# Designing an antibody against the anti-sigma factor antagonist of Lentzea albidocapillata

Target sequence: MTSNPLFVVDREAVDGNLILRAAGEIDGDTVRLLDDAAAKAIESASALVVVDLTDVTFIGSTGLNELLAVTEDCRARDLTLVIAAPPGTVARRIVEISGLWDHLAVADSVSEAVSRRREHRP

Starting antibody Fv, each chain numbered sequentially: VH: QVQLQESGPGLVKPSETLSVTCTVSGGSSSNSILYQGWIRQPPGKGLEWIGSILNRGTTIYNPSLKSRVTISVDTSKNQFSLKLSSVTAADTAVYYCARPEFRVYYSDGEYHLKYKDHWGQGTLVTVSS VL: DIQMTQSPSTLSASVGDSVTITCRASQSISSYLAWYQQKPGKAPKLLIYKASTLQSGVPSRFSGSGSGTEFTLTISSLQPDDFATYYCQQFYSSPWTFGQGTKLEIK

Structure prediction before any mutation:
Amino acid sequence: MTSNPLFVVDREAVDGNLILRAAGEIDGDTVRLLDDAAAKAIESASALVVVDLTDVTFIGSTGLNELLAVTEDCRARDLTLVIAAPPGTVARRIVEISGLWDHLAVADSVSEAVSRRREHRP
Amino acid sequence: QVQLQESGPGLVKPSETLSVTCTVSGGSSSNSILYQGWIRQPPGKGLEWIGSILNRGTTIYNPSLKSRVTISVDTSKNQFSLKLSSVTAADTAVYYCARPEFRVYYSDGEYHLKYKDHWGQGTLVTVSS
Amino acid sequence: DIQMTQSPSTLSASVGDSVTITCRASQSISSYLAWYQQKPGKAPKLLIYKASTLQSGVPSRFSGSGSGTEFTLTISSLQPDDFATYYCQQFYSSPWTFGQGTKLEIK
Repeated sequence: MTSNPLFVVDREAVDGNLILRAAGEIDGDTVRLLDDAAAKAIESASALVVVDLTDVTFIGSTGLNELLAVTEDCRARDLTLVIAAPPGTVARRIVEISGLWDHLAVADSVSEAVSRRREHRP
Repeated sequence: QVQLQESGPGLVKPSETLSVTCTVSGGSSSNSILYQGWIRQPPGKGLEWIGSILNRGTTIYNPSLKSRVTISVDTSKNQFSLKLSSVTAADTAVYYCARPEFRVYYSDGEYHLKYKDHWGQGTLVTVSS
Repeated sequence: DIQMTQSPSTLSASVGDSVTITCRASQSISSYLAWYQQKPGKAPKLLIYKASTLQSGVPSRFSGSGSGTEFTLTISSLQPDDFATYYCQQFYSSPWTFGQGTKLEIK
């Protein structure tokens, strides 16, 4: 990653679930990196995409708007998006203050997010 | 400095469509708009949230109004609009536009929240024969 | 829908008094409640959000407390500028509903 050293997104598979681990600052300059990573994840995921925001240190309205857009994109593909945002993190706080809790699926951890996959589906 | 200004017809006949536009100025060069929305207040009564629209066009409407309401954005004019169809006298109100701005960051061992609440002055729309 | 009920509907007080306005939610809204001040002919002005966080530029004589279903706005040492109508609003779950308002009048 050479476009912004203050923000990275790593992809990994955990028990067949696709995890996007974001760290650093989500703003108008970096949000497309998250958007690009999410688009690729959606193309390869089978049921669940987790966006892990535990290590995000800055997020504003633009970042939250992107999370809503990815959630809708997942729903259109019959995929579930879960955002891992532990209590007290900046990502958790912006979801709470925005009033958009009902429009996002938020988990306390990646482990909890993964536990939400549909168990009875192939 | 961000400023919001509502404009609309003032008077609308029953069964017609109410239309109000919010023009945003002073902040059109600022890069972050999460959502913009409409709140109304009938004369002498309380406030009711109507709905909001995100920059990418996703809308969230009050279920009580969802069948009659449309919110849209014209980014080339820095405007967003409310349309409410099939109006009755009960839709007479002051219509406010609002655009909250917020961000959260962690710095120096502490969490920081910045929140700005921007409202227009409101415009009265009367539904009358 | 979450109903927000304010009490009292009207409150009379004198400059220098301390007053408390209560807002009750029909179900738990955690701490996702805001308080607004509105003067005649003006848009509402945000005073407090997330139950207790004072908005920048709001005098410290305003304070908020509560969580769950019971919330209070306290104004200590009332000033002439404080006589207005006050609204609570929940932003826990859409639709983001307001209380019916409390009119604070000069005695």

All structures and outcomes here are computed predictions, not measurements.

## Trial 1: heavy-chain Leu54 to Gln and Val104 to Met

In the starting baseline, Leu54 rests against target Asn65 and Leu68, while Val104 contacts target Val90, Arg93 and Ile94 and pairs backbones with Ile59. How do a polar glutamine and a longer methionine fare?

Result: Computed binding goes down sharply, and the baseline stays. No reliable pose emerges, but both replacements may fit these largely nonpolar spots poorly.

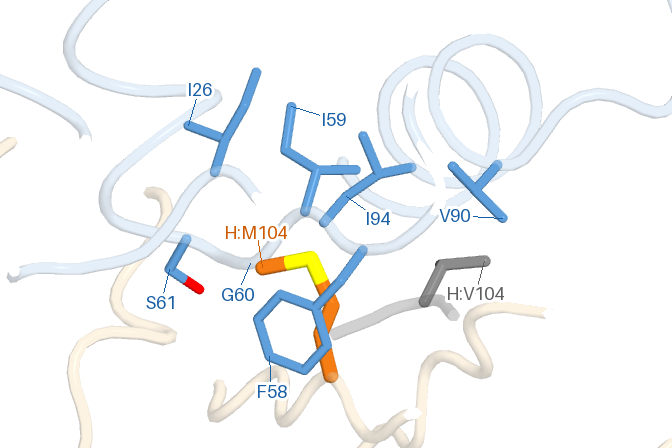
Heavy-chain Val104 to Met, overlaid on the baseline pose near target Ile59, Val90 and Ile94, with the old side chain gray, the new orange and target residues blue. Only one of the repeated predictions is pictured each time, with dashes for its possible hydrogen bonds; only those that persist from model to model count as bonds in the text.

## Trial 2: heavy-chain Val104 to Trp and Tyr111 to Trp

Beside Val104 in CDR-H3, Tyr111 covers target Gly88, Thr89, Val90 and Arg93, hydrogen-bonding to the Gly88 backbone. What do two tryptophans do here?

Result: The modelled interaction gets much weaker, so both are dropped. The placement is uncertain; the rings may crowd the target helix.

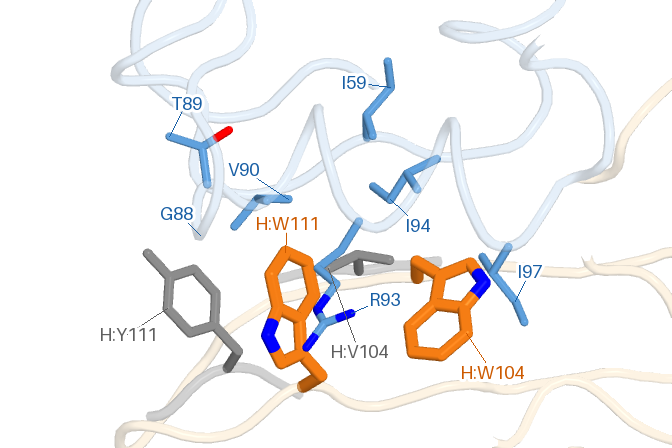
Heavy-chain Val104 to Trp and Tyr111 to Trp near target Val90, Arg93 and Ile94.

## Trial 3: heavy-chain Val104 to Trp and Tyr111 to Asn, light-chain Trp96 to Asn

Light-chain Trp96 lies against target Gly99 and Leu100, hydrogen-bonding to the Gly99 backbone. What if it and heavy-chain Tyr111 shrink while heavy-chain Val104 grows?

Result: The set is predicted to be very harmful and is discarded. With no dependable structure, lost aromatic packing and crowding are only possible causes.

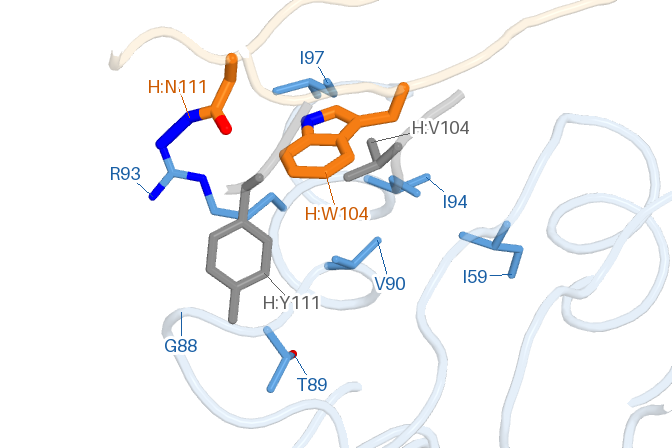
Heavy-chain Val104 to Trp and Tyr111 to Asn near target Gly88, Val90 and Arg93.

## Trial 4: heavy-chain Phe102 to Met and Tyr111 to Leu, light-chain Tyr32 to Leu

Heavy-chain Phe102 touches target Ile94, Ile97 and Ser98, and its backbone hydrogen-bonds to Ser61. Light-chain Tyr32 contacts and hydrogen-bonds to target Glu96. What happens when these rings and heavy-chain Tyr111 become aliphatic?

Result: Computed binding goes down, leaving the baseline unchanged. The pose is unresolved, though hydrophobicity alone may not replace the rings' shape.

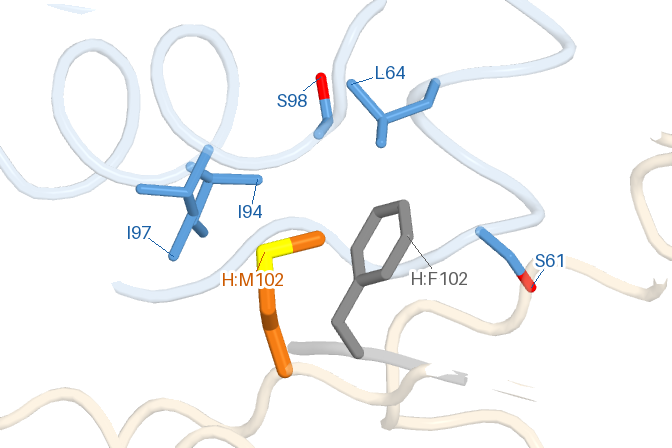
Heavy-chain Phe102 to Met among target Ile94, Ile97 and Ser98.

## Trial 5: heavy-chain Phe102 to Glu and Tyr106 to His, light-chain Ser93 to Gly

Heavy-chain Tyr106 pairs backbones with target Thr57, and light-chain Ser93 hydrogen-bonds to target Asp102. What follows from changing both and charging heavy-chain Phe102?

Result: A large drop in computed binding rules the set out. No trustworthy complex forms, perhaps because burying glutamate against the target's isoleucines is costly.

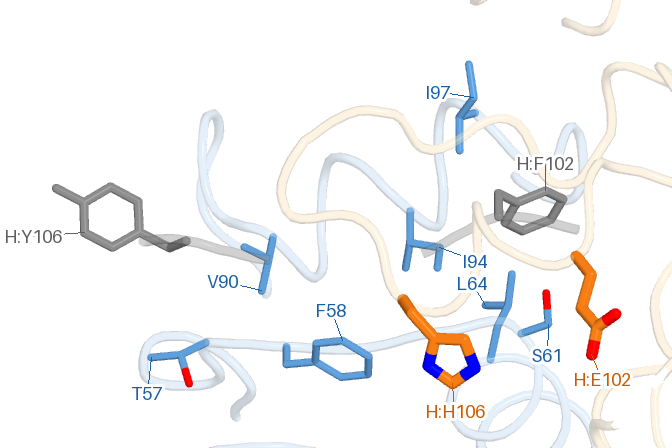
Heavy-chain Phe102 to Glu and Tyr106 to His, overlaid on the baseline pose near target Thr57, Ile94 and Ile97.

## Trial 6: heavy-chain Ile60 to Leu and Arg103 to Thr, light-chain Phe91 to Tyr

Heavy-chain Ile60 meets target His103, and heavy-chain Arg103 lies on target Phe58. Light-chain Phe91 grazes target Glu96, Ile97 and Gly99. How does this trio fare?

Result: The modelled interaction gets weaker, and the baseline stands. The geometry is uncertain, but threonine may be too short to cover target Phe58.

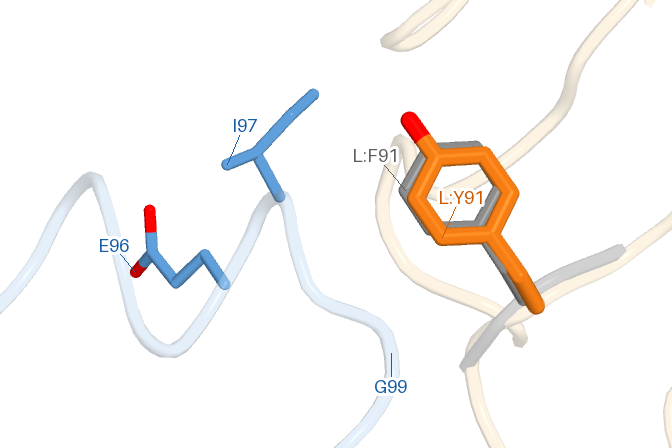
Light-chain Phe91 to Tyr, overlaid on the baseline pose near target Glu96, Ile97 and Gly99.

## Trial 7: heavy-chain Phe102 to Ser and Tyr105 to Leu

Phe102 sits against the target's Ile94 and Ile97, and Tyr105 against its Phe58. What does replacing both rings do?

Result: This pair is predicted to be strongly harmful and is set aside. No convincing pose appears; lost nonpolar contact is a plausible cause.

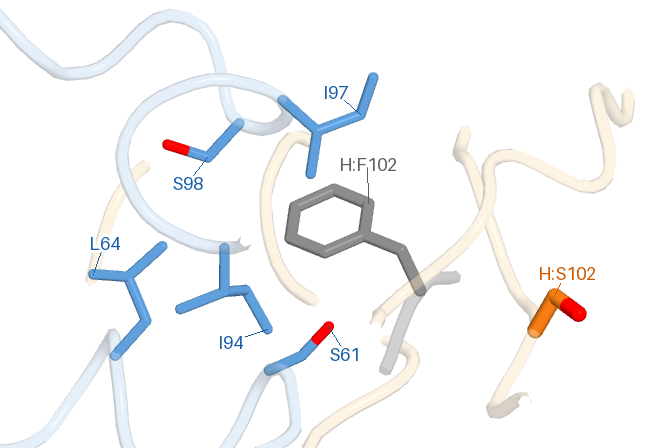
Heavy-chain Phe102 to Ser, overlaid on the baseline pose near target Ile94, Ile97 and Ser98.

## Trial 8: heavy-chain Asn55 to Ser, light-chain Ser94 to Lys

Heavy-chain Asn55 only brushes target Asn65, as light-chain Ser94 does target Asp102 and His103. How much do these mutations matter?

Result: Computed binding goes down steeply, and neither is kept. The variant cannot be placed reliably, and the faint original contacts do not explain the loss.

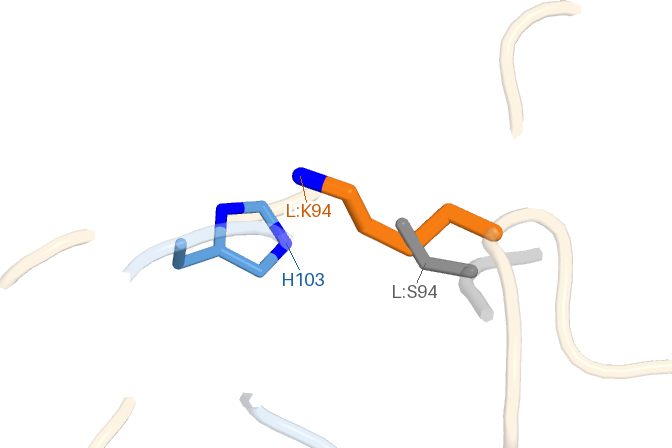
Light-chain Ser94 to Lys, overlaid on the baseline pose beside target His103.

## Trial 9: heavy-chain Tyr106 to Val and Leu113 to Glu, light-chain Tyr32 to Glu

Heavy-chain Tyr106 holds target Thr57 through its backbone, heavy-chain Leu113 touches target Ile97, and light-chain Tyr32 hydrogen-bonds to target Glu96. What do a valine and two acids bring?

Result: Computed binding goes up, making this the baseline. Heavy-chain Val106 keeps the backbone bond, while heavy-chain Glu113 and Arg56 gain salt bridges to target Arg93 and Asp73, respectively. These may outweigh the repulsion between light-chain Glu32 and target Glu96, though no mutation is tested alone.

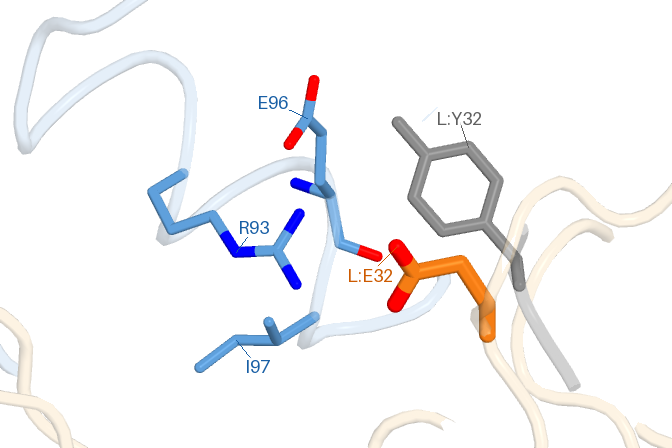
Light-chain Tyr32 to Glu near target Arg93, Glu96 and Ile97.

## Trial 10: heavy-chain Asn55 to Tyr, light-chain Phe91 to Glu

Heavy-chain Asn55 skims target Asn65, and light-chain Phe91 now skims target Ser98 and Gly99. How do a ring and an acid suit these spots?

Result: The modelled interaction gets weaker, so the trial 9 baseline remains. Heavy-chain Tyr55 contacts target Asn65 and Glu66, and light-chain Glu91 pairs backbones with target Gly99. Heavy-chain Thr58 settles against target Glu72, but heavy-chain Arg56 leaves target Ala69. Partly burying the new acid may cost more than the added contacts return.

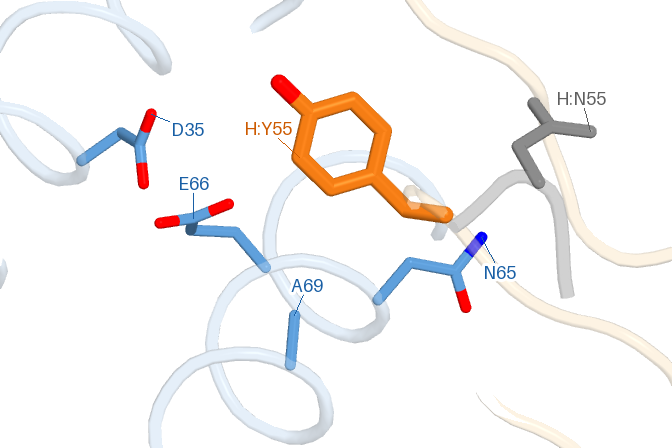
Heavy-chain Asn55 to Tyr near target Asn65, Glu66 and Ala69.

## Trial 11: heavy-chain Tyr35 to Leu, Thr58 to Ile and Lys116 to Ser

Tyr35 now makes only glancing contact with target Ser98, as does Thr58 with target Glu72. Lys116 has no lasting target contact. What does changing all three do?

Result: The set is predicted to be helpful and becomes the baseline. Leu35 meets target Leu100 and Ile58 rests on target Glu72, while Ser116 stays clear and heavy-chain Phe102 loses a contact with target Leu64. Closer nonpolar packing may explain the combined gain.

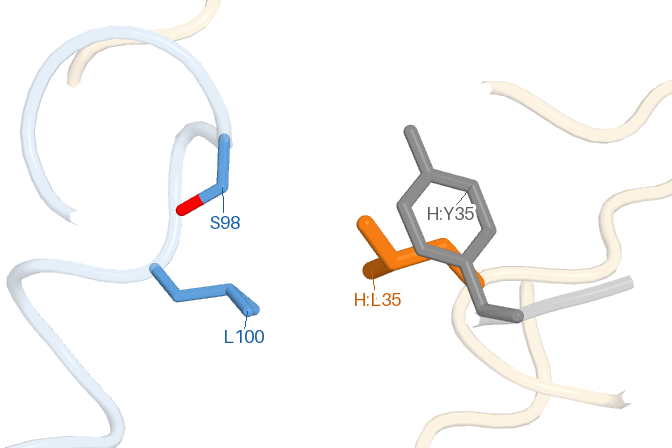
Heavy-chain Tyr35 to Leu beside target Ser98 and Leu100.

## Trial 12: heavy-chain Glu101 to Leu and Phe102 to Leu, light-chain Phe91 to Trp

Heavy-chain Glu101 grazes target Ser61, and light-chain Phe91 grazes target Gly99. Heavy-chain Phe102 still contacts target Ser61, Ile94, Ile97 and Ser98. How do three hydrophobic replacements fare?

Result: Computed binding goes down heavily, and none is adopted. No firm pose is found; leucine may fill the space of heavy-chain Phe102 poorly.

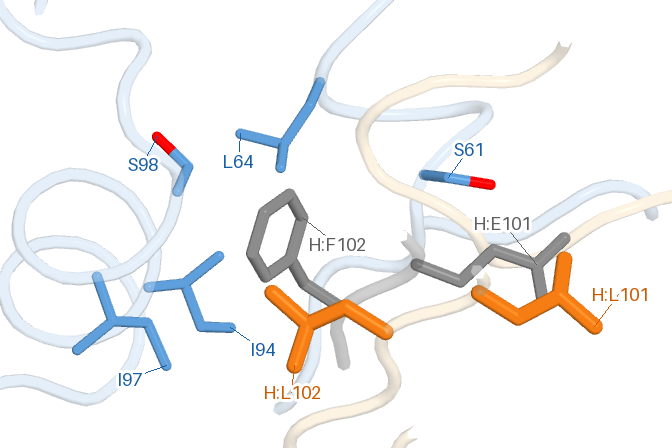
Heavy-chain Glu101 to Leu and Phe102 to Leu near target Ser61, Ile94 and Ile97.

## Trial 13: heavy-chain Phe102 to Leu, Val104 to Tyr and Tyr111 to Glu

Phe102 and Val104 touch the target helix around Ile94 and hydrogen-bond to target Ser61 and Ile59, respectively. Tyr111 now rests on target Val90. What does redistributing their bulk do?

Result: The modelled interaction gets far weaker, so the trial 11 baseline holds. The antibody shifts: Leu102 retains only target Ile97, Tyr104 adds that residue, and Glu111 makes no stable contact. The bonds from positions 102 and 104 vanish, as does the salt bridge to target Asp73. The bulkier Tyr104 may displace the loop, and new CDR-H1 contacts apparently do not compensate.

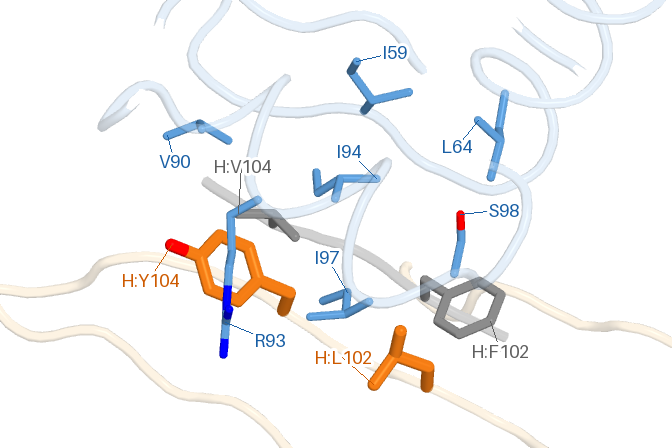
Heavy-chain Val104 to Tyr and Phe102 to Leu near target Val90, Ile94 and Ile97.

## Trial 14: heavy-chain Asn55 to Leu and Ile60 to Tyr

In CDR-H2, Asn55 now lies against target Asn65, and Ile60 against target His103. What do a leucine and a tyrosine make of these sites?

Result: Computed binding goes up, and both are kept. The antibody shifts, with Leu55 on target Ser61 and Leu64, and Tyr60 hydrogen-bonding to target His103 and the Gly99 backbone. Heavy-chain Asn31 reaches target Phe58 and heavy-chain Arg56 hydrogen-bonds to target Asn65, while contacts with target Glu72 and Asp73 disappear. Leucine probably suits the nonpolar helix face, and tyrosine can reach polar partners.

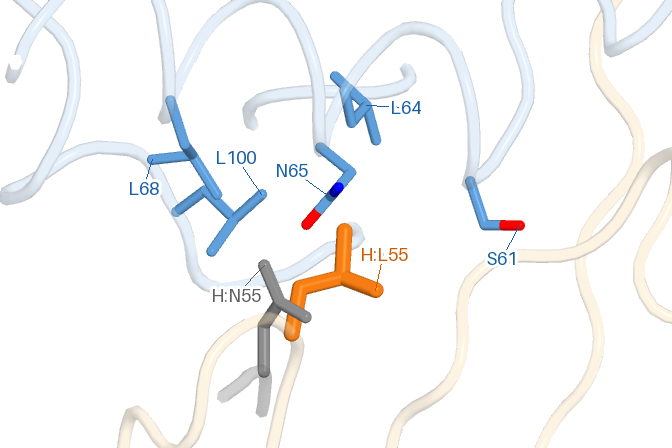
Heavy-chain Asn55 to Leu near target Ser61, Leu64 and Asn65, with the old binder overlaid on the new pose.

## The best design

The best design combines the mutations of trials 9, 11 and 14. Its interface is modelled with confidence, and its predicted binding is far stronger than the starting antibody's.

Final sequences: VH: QVQLQESGPGLVKPSETLSVTCTVSGGSSSNSILLQGWIRQPPGKGLEWIGSILLRGITYYNPSLKSRVTISVDTSKNQFSLKLSSVTAADTAVYYCARPEFRVYVSDGEYHEKYSDHWGQGTLVTVSS VL: DIQMTQSPSTLSASVGDSVTITCRASQSISSELAWYQQKPGKAPKLLIYKASTLQSGVPSRFSGSGSGTEFTLTISSLQPDDFATYYCQQFYSSPWTFGQGTKLEIK

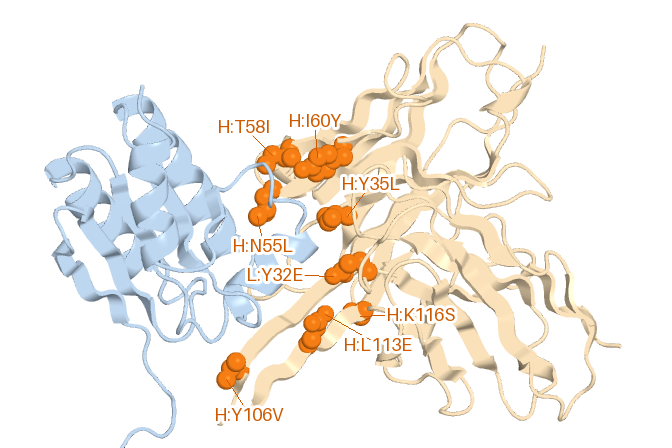
The final complex, with the target pale blue, the antibody pale orange and mutated side chains as orange spheres.

## What does this target want from a binder?

The predictions favor nonpolar cover for the target helix spanning Val90 to Ile97, supplied by heavy-chain Phe102, a compact Val104 and Tyr111. Target Phe58 takes long or aromatic side chains, heavy-chain Arg103 and Tyr105, while neighboring target Thr57 takes a backbone bond from heavy-chain Val106.

Acids appear to suit target Arg93, which in the final model forms salt bridges with heavy-chain Glu113 and light-chain Glu32. Around target Leu64, Leu68 and Leu100, the predictions favor aliphatic heavy-chain Leu54, Leu55 and Ile58, with Arg56 and Tyr60 supplying hydrogen bonds to target Asn65, Gly99 and His103.

They argue against enlarging heavy-chain Val104 or replacing heavy-chain Phe102, heavy-chain Tyr111 or light-chain Phe91. Every trial changes several residues, however, so these preferences are inferred from combinations.